The surface this binder covers is mostly strand. Greasy isoleucine, valine and alanine side chains form its middle, acidic residues are scattered among them, and loops rich in serine, glycine and asparagine lie at the edges. It belongs to a DUF91 domain-containing protein from a Thermoprotei archaeon, and the sequence shown may be one domain of it. Nothing here has been made or tested in a laboratory: the structures and the binding effects are all computed predictions.

Target sequence: MYHGLKGSKVEVDVIIREGEVVAIEAESYAEEEDVDALALKTRYLERILGKRVAKAYIVAVNISKEALKRAKELGIEAISGNTVG

Starting binder sequence: SLSEEIKKLLEKIMKKLQQKQLSYLLKQAKKKGYNPKKIEERKKNVGSEEPLSFDTLKKLLEEVGFSKEEQKKILKQNEKFWAQFAKEIKKRLQ

Co-folded model of the target and the binder:
């Protein structure tokens, strides 16, 4: 099941399938701050839904080397065409 | 169904990417002293317009005042991303 969270300060795309929550963030240029923000959004999402976020993706046209490294540290998968930095 | 949910998600991701790309280009245009008006106009209409194609993005960059070298870089980055997105996103969401 797909949801965009509405009526809150958290904006992240979510799909729920067979009890698993998948969170997705879209960026044109992803910086380390964007990765950290996604991590915080997933924790907030887990509290609201009462379910673990099984996977989080950051989808970005460009991603900095620092953001890519941070994503790996936090277990967030990056889908990007370009690493810059 | 799951297939329909994934399709709607992909459409929403594409619209968000377009909005984020326009915001990024707007910041670059203002920073470099180019003419941001066409970007501002397009941002207001994102929900009612088609996603940025190669040709539409190229025309926008020209109208704004990006150099030919800047245009080549931005267009190449955009094309590499869409190729990667098409290749990888279905695998990860299915």
């Amino acid at each position: 099941m797909y949801h965009g969270l509405k009526g809150s300060k958290v904006e992240v795309d979510v799909i729920i399938r067979e009890g698993e929550v998948v969170a997705i963030e879209a960026e044109s240029y992803a910086e380390e701050e964007d990765v950290d923000a996604l991590a915080l959004k997933t924790r907030y999402l887990e509290r609201i839904l009462g379910k673990r976020v099984a996977k989080a993706y950051i989808v970005a046209v460009n991603i900095s080397k620092e953001a890519l490294k941070r994503a790996k540290e936090l277990g967030i998968e990056a889908i990007s065409g370009n690493t810059v930095g | 169904s799951l297939s329909e949910e994934i399709k709607k998600l992909l459409e929403k991701i594409m619209k968000k990417l377009q909005q984020k790309q326009l915001s990024y280009l707007l910041k670059q245009a203002k920073k470099k002293g180019y003419n941001p008006k066409k970007i501002e106009e397009r941002k207001k209409n994102v929900g009612s317009e088609e996603p940025l194609s190669f040709d539409t993005l190229k025309k926008l960059l020209e109208e704004v005042g990006f150099s030919k070298e800047e245009q080549k870089k931005i267009l190449k980055q955009n094309e590499k991303f869409w190729a990667q997105f098409a290749k990888e996103i279905k695998k990860r969401l299915q």

Two of the binder's helices do the work. On helix 1, L9, I13 and L17 lie against the target's I15, I24 and A26, while K12 and K16 form salt bridges with the target's D13, and K20 forms one with its E27. On helix 4, F81 and F85 pack on the target's V59 and its neighbors, and R92 forms a salt bridge with the target's E77. Each step below swaps one or two binder residues in the running best, and a swap is kept only if the predicted affinity rises.

### Step 1: Q77->R / E88->Q

Both residues are on helix 4. Q77 packs on the target's N82 and bonds to it through its backbone; E88 only grazes I79. What happens when the first gains a positive charge and the second loses a negative one?

Prediction: affinity is lower, and the starting design remains the running best. R77 keeps both N82 contacts and adds V84, while Q88 now packs on I79. The contacts look no poorer, so they don't explain the drop.

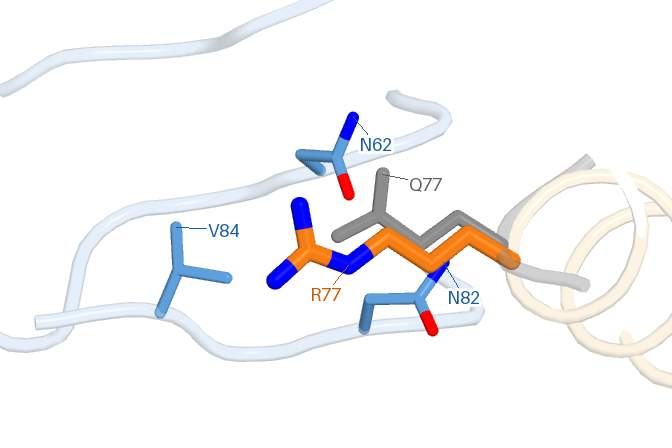
Close-up of Q77->R, with the old side chain gray, the new one orange, and the target's N62, N82 and V84 blue. Each close-up shows one of several predicted models, with close polar atoms joined by dashes; some don't hold up in repeat predictions, and the text doesn't count them.

### Step 2: K12->L / F81->D

K12, on helix 1, packs on the target's Y2 and D13 and forms a salt bridge with D13. F81, on helix 4, packs on V59, A60, V61 and S80. Can one position give up its charge while the other takes one on?

Prediction: computed binding goes down, and the pair is dropped. The binder sits differently, and neither new residue keeps a lasting contact. Probably the lost charge pairing and the acid placed at a greasy patch both hurt, but the pair can't be separated.

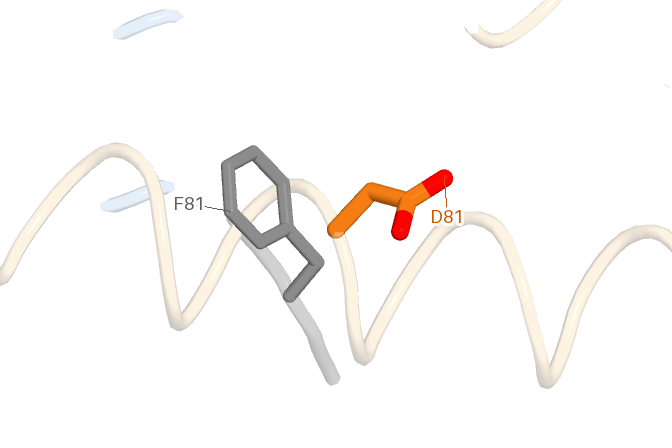
Close-up of F81->D, with the old binder laid onto the new pose and no target residue near enough to draw.

### Step 3: I6->A

I6, on helix 1, has only a light touch on the target's I15. Does trimming it to a small alanine matter?

Prediction: the swap is advantageous, and this design becomes the running best. A6 touches I15 just as lightly, and L93 loses its packing on I24. Nothing in the contacts accounts for the gain.

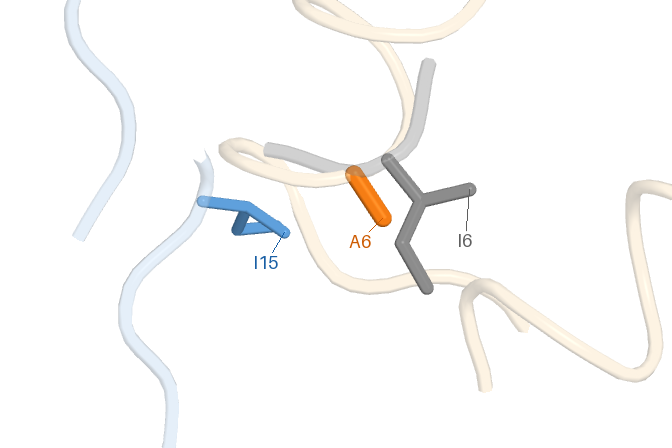
Close-up of I6->A beside the target's I15.

### Step 4: E5->D / Q84->D

E5, near the start of helix 1, packs on the target's M1 and hydrogen-bonds to its backbone. Q84, on helix 4, packs on S80. Will a shorter acid serve at the first position, and any acid at the second?

Prediction: the pair is badly damaging, and the running best stands. The pose shifts and both contacts vanish. Aspartate's shorter side chain may simply not reach as glutamate does, though either swap could be the main culprit.

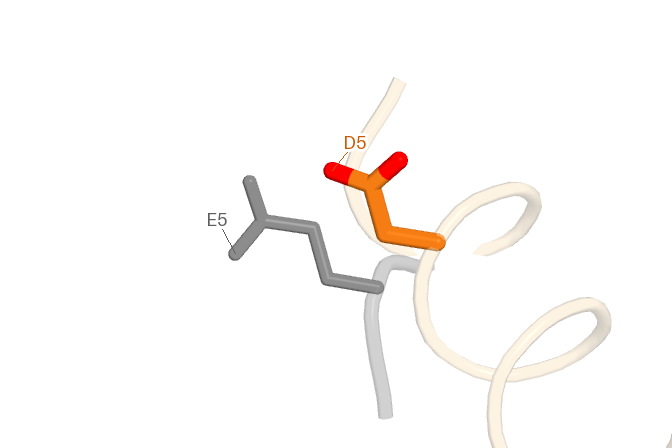
Close-up of E5->D, with the old binder laid onto the new pose and no target residue near enough to draw.

### Step 5: K12->F

K12 is back, packing on the target's D13 and paired with it by a salt bridge. This time it is swapped alone, for a large aromatic. Could greasy contact make up for charge?

Prediction: affinity is lower, so K12 stays. F12 packs on I15 instead, and Q21 loses its hydrogen bond to S28. An uncharged ring can't pair with D13, which is the likely cost.

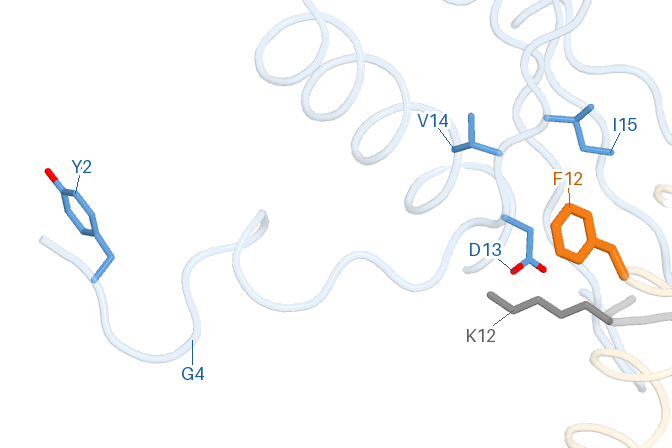
Close-up of K12->F, with the target's Y2, G4, D13, V14 and I15.

### Step 6: K20->V / Y24->N

Further along helix 1, K20 packs on the target's E27 and S28 and forms a salt bridge with E27. Y24 packs on S28. What if the first becomes greasy and the second small and polar?

Prediction: the modelled interaction gets much weaker, and neither swap is kept. The model finds no placement it can trust, so there are no new contacts to read. Valine can't pair with E27, a plausible part of the loss, but the share due to Y24->N is unknown.

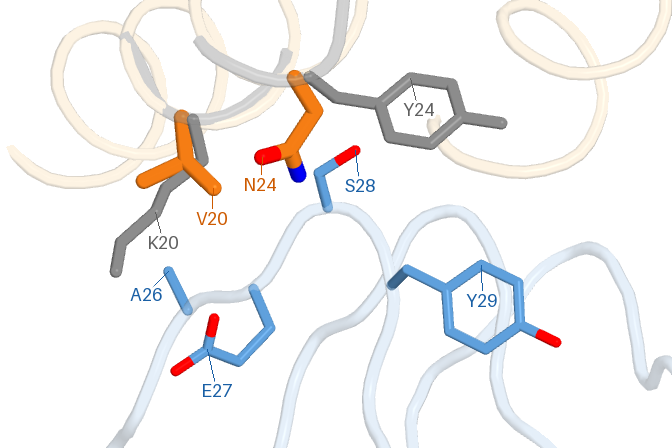
Close-up of K20->V and Y24->N, with the variant laid onto the earlier pose beside the target's A26, E27, S28 and Y29.

### Step 7: L93->E / Q94->E

At the binder's tail, L93 and Q94 both hydrogen-bond to the target's R17 through their backbones. Would two acids strengthen the hold on that arginine?

Prediction: computed binding goes down, and the running best is unchanged. Both R17 contacts disappear. K16 gains packing on A26, but the binder's E88 now lies close to the target's E77, and like charges repel. That repulsion and the lost tail contacts are the likely costs.

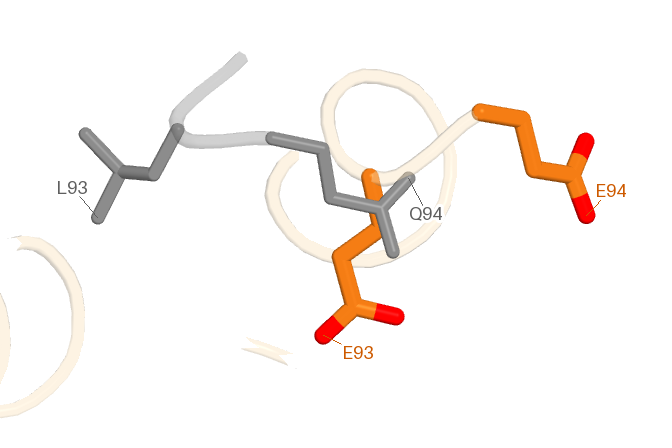
Close-up of L93->E and Q94->E, with the old binder laid onto the new pose and no target residue near enough to draw.

### Step 8: K16->E / L17->N

These neighbors are in the middle of helix 1. K16 packs on the target's D13 and forms a salt bridge with it; L17 packs on A26 and V59. What follows from reversing the charge and making the leucine polar?

Prediction: affinity is far lower, and both residues are retained. No reliable pose emerges. Glutamate would face an acid where lysine had an opposite charge, and asparagine suits a greasy patch poorly; either could be responsible.

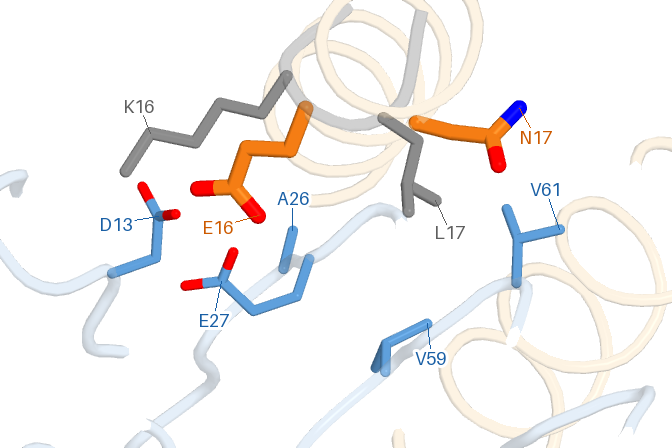
Close-up of K16->E and L17->N, with the variant laid onto the earlier pose beside the target's D13, A26, E27, V59 and V61.

### Step 9: K80->I / R92->M

Both are on helix 4. K80 only brushes the target's G81 and N82, while R92 packs on Y57 and forms a salt bridge with E77. Can both do without their charge?

Prediction: the pair is severely damaging and goes no further. The model again loses confidence in where the binder sits. Methionine can't pair with E77, which is a likely reason, though K80->I may contribute.

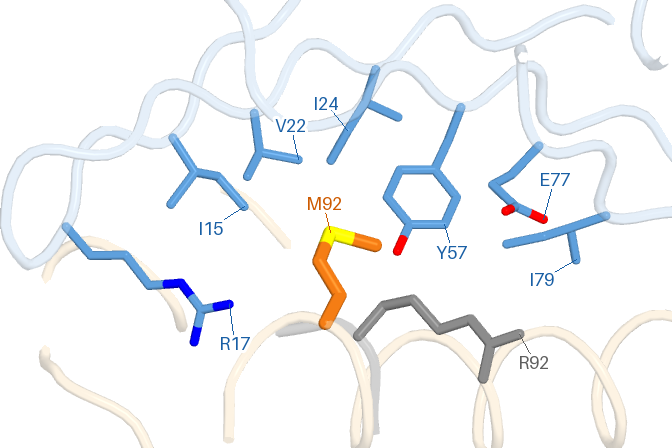
Close-up of R92->M, with the target's I15, R17, V22, I24, Y57, E77 and I79.

### Step 10: A6->I / R92->W

This step restores the original isoleucine at position 6, which lightly touches the target's I15, and puts a bulky aromatic in place of R92, the partner of E77 and Y57. Might tryptophan do well beside a tyrosine?

Prediction: the modelled interaction is far weaker, and A6 and R92 both stay. No dependable pose results. Undoing step 3 should forfeit its gain, but the size of this loss hints that removing the charge opposite E77 matters too.

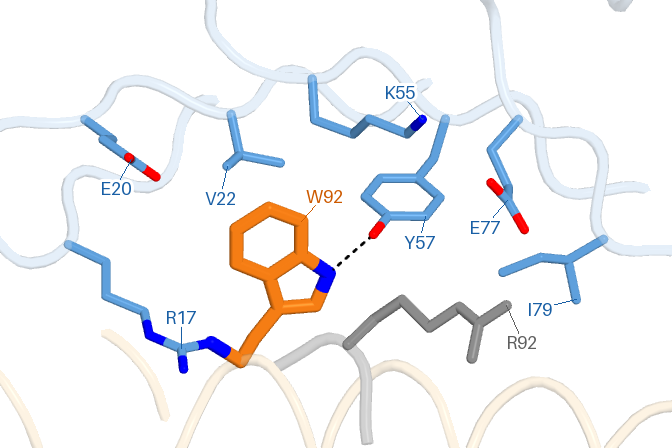
Close-up of R92->W, with the target's R17, E20, V22, K55, Y57, E77 and I79.

### Step 11: Y24->R

Y24, toward the end of helix 1, packs on the target's S28. How does a long, positively charged side chain fare there by itself?

Prediction: affinity is much lower, and the running best keeps Y24. With no trustworthy pose, there are no contacts to explain why.

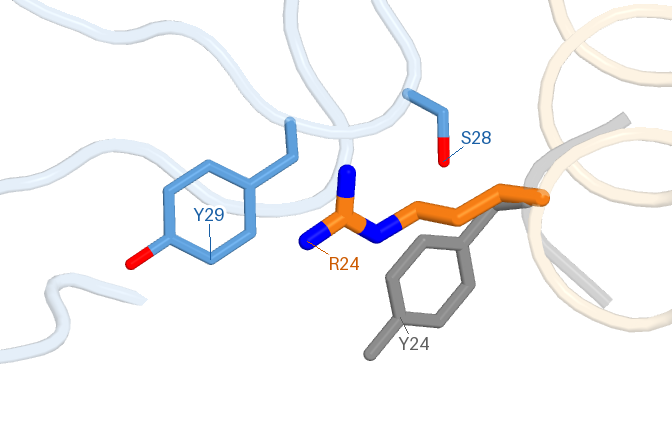
Close-up of Y24->R, with the target's S28 and Y29.

### Step 12: Y24->R / Q84->V

The same arginine returns, now with a change on helix 4, where Q84 packs on the target's S80. Does a small greasy residue at 84 alter the picture?

Prediction: the pair is advantageous and becomes the running best. R24 packs on S28 and Y29, and V84 on S80 and G81. Since Y24->R fared so badly alone, its effect appears to depend on its partner. Q84->V was never tried alone, so its own worth is open.

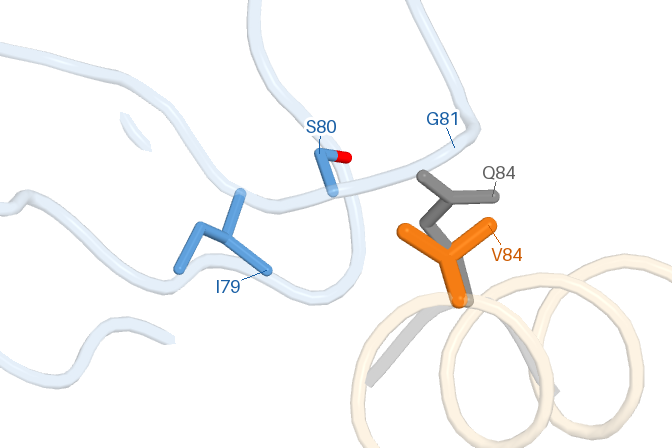
Close-up of Q84->V, with the target's I79, S80 and G81.

### Step 13: L9->E

L9, on helix 1, packs on the target's D13 and I15. What does an acid do in its place?

Prediction: the swap is strongly damaging, and L9 stays. The pose is no longer reliable. Glutamate gives up greasy contact and brings a negative charge near D13, a likely double cost.

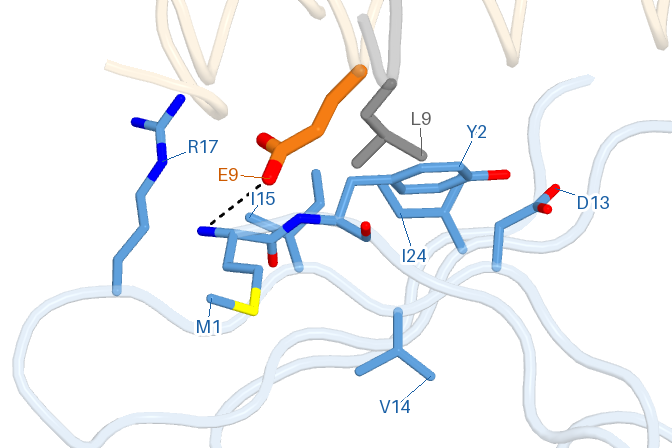
Close-up of L9->E, with the target's M1, Y2, D13, V14, I15, R17 and I24.

### Step 14: I13->L / R92->N

I13, on helix 1, packs on the target's I24. R92 packs on Y57 and I79 and holds its salt bridge with E77. Is a similar greasy residue acceptable at 13, and a short polar one at 92?

Prediction: computed binding falls sharply, and the pair is set aside. L13 still packs on I24. N92 hydrogen-bonds to Y57, and to R17 through its backbone, but the E77 salt bridge is gone and E88 again sits near E77. The lost positive charge is the likelier cause.

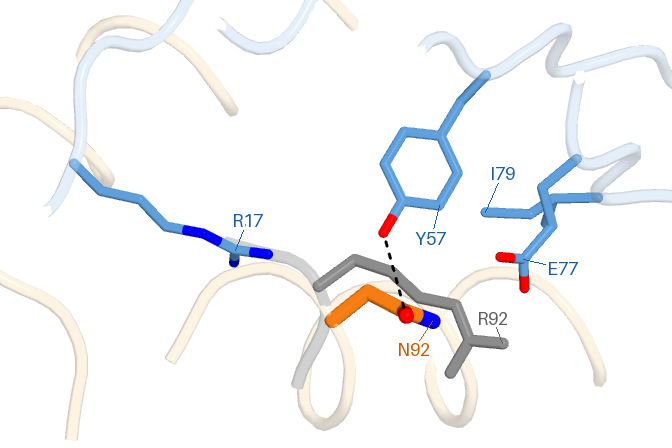
Close-up of R92->N, with the target's R17, Y57, E77 and I79.

### Step 15: I13->L / Q21->E

The same leucine is tried with a different partner. Q21, on helix 1, packs on the target's V61 and hydrogen-bonds to S28. Does an acid there help, harm or do nothing?

Prediction: affinity is higher, and this design becomes the running best. L13 packs on D13 and I24, E21 keeps both of Q21's contacts, and K16 now packs on A26 rather than D13. These shifts are too small to explain the gain or to divide it between the swaps.

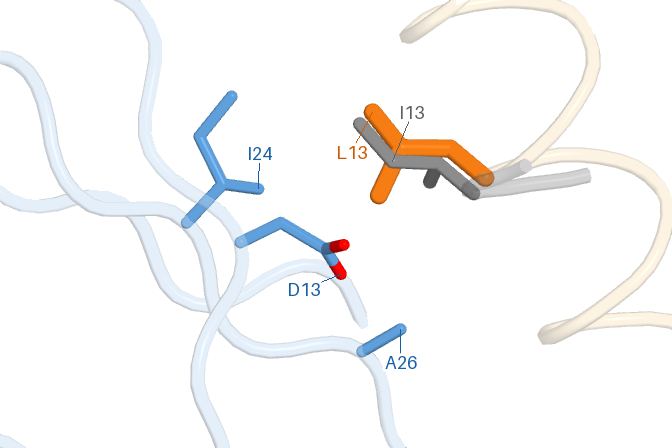
Close-up of I13->L, with the target's D13, I24 and A26.

### Step 16: L10->F / F85->L

L10, on helix 1, has no lasting contact with the target. F85, on helix 4, packs on V59. What comes of moving the aromatic ring from one helix to the other?

Prediction: the pair is highly damaging, and the running best stands. F10 still makes no contact, and L85 packs on I79 instead of V59. Elsewhere K12 loses its salt bridge with D13, and E5 its packing on I15. Losing that charge pairing probably hurts, but which swap causes it is unclear.

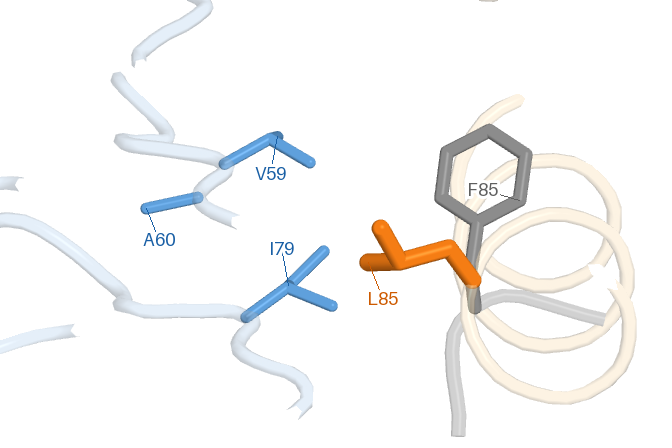
Close-up of F85->L, with the target's V59, A60 and I79.

### Step 17: K80->R

K80, on helix 4, packs on the target's G81 and N82 and hydrogen-bonds to G81's backbone. Is one positive side chain as good as another?

Prediction: the swap is tolerated, with affinity about the same, so K80 is left in place. R80 still packs on N82 but loses G81. The retained positive charge may be why little changes.

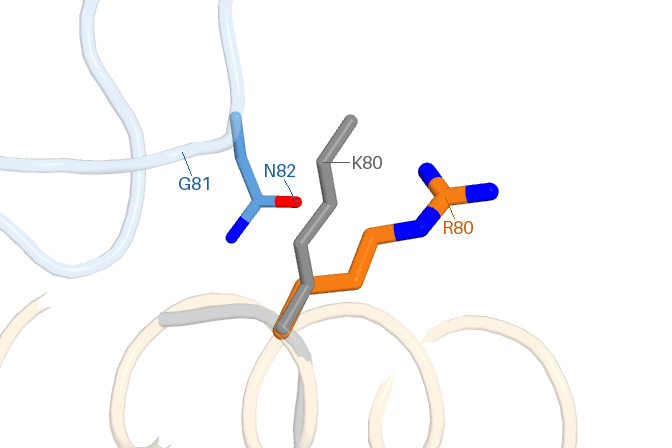
Close-up of K80->R, with the target's G81 and N82.

### Step 18: R92->E / L93->K

R92 packs on the target's Y57 and pairs with E77; L93 only skims I15, R17 and I24. Could a reversed charge at 92 find a new partner?

Prediction: binding is far weaker, and neither swap is kept. E92 does form a salt bridge with R17 and a hydrogen bond to Y57, but K93 has no steady contact. Placing an acid near E77, where a positive charge had been, is the likely problem.

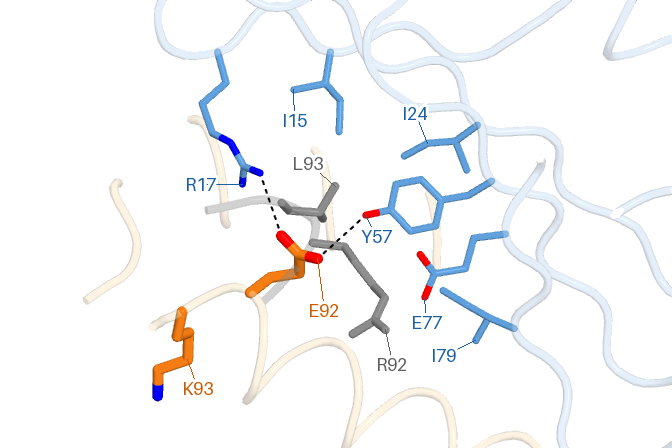
Close-up of R92->E and L93->K, with the target's I15, R17, I24, Y57, E77 and I79.

### What this target wants

The overall best is the design from step 15. It carries I6->A, I13->L, Q21->E, Y24->R and Q84->V, and its predicted affinity is far higher than the starting design's.

Final binder sequence: SLSEEAKKLLEKLMKKLQQKELSRLLKQAKKKGYNPKKIEERKKNVGSEEPLSFDTLKKLLEEVGFSKEEQKKILKQNEKFWAVFAKEIKKRLQ

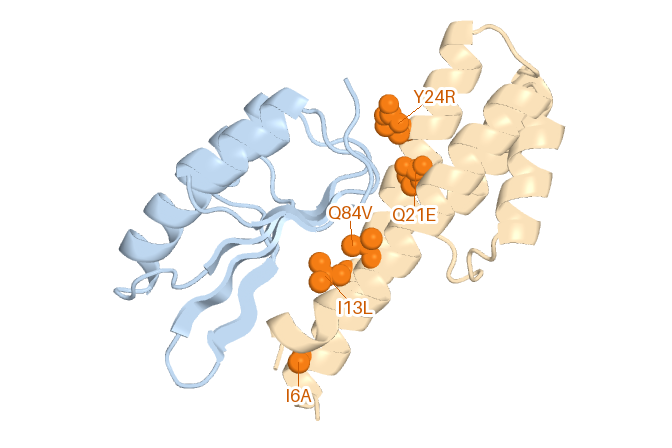
The whole final complex, target pale blue and binder pale orange, with the side chains that differ from the start as orange spheres.

The predictions favor positive side chains opposite the target's acids. K12 and K16 answer D13, K20 answers E27, and R92 answers E77. Both uncharged replacements at 12 lower predicted affinity, one of them on its own. All four replacements at 92 are far worse, though each came with a second swap. At 16 and 20 the evidence is a single pair each.

Between those charges, the surface favors greasy side chains: L9, L13 and L17 on helix 1, F81 and F85 on helix 4. Only the loss at L9 was isolated. Near the loop of S80, G81 and N82, V84 belongs to a winning pair, and position 80 accepts lysine or arginine.

What to avoid, on these predictions, is an acid facing D13 or E77, or one set into the greasy patches. An acid is not bad everywhere, since E21 sits well beside S28 in the best design. Position 24 calls for the most caution: arginine there is predicted to fail alone and succeed beside V84, so it is best judged together with its partner.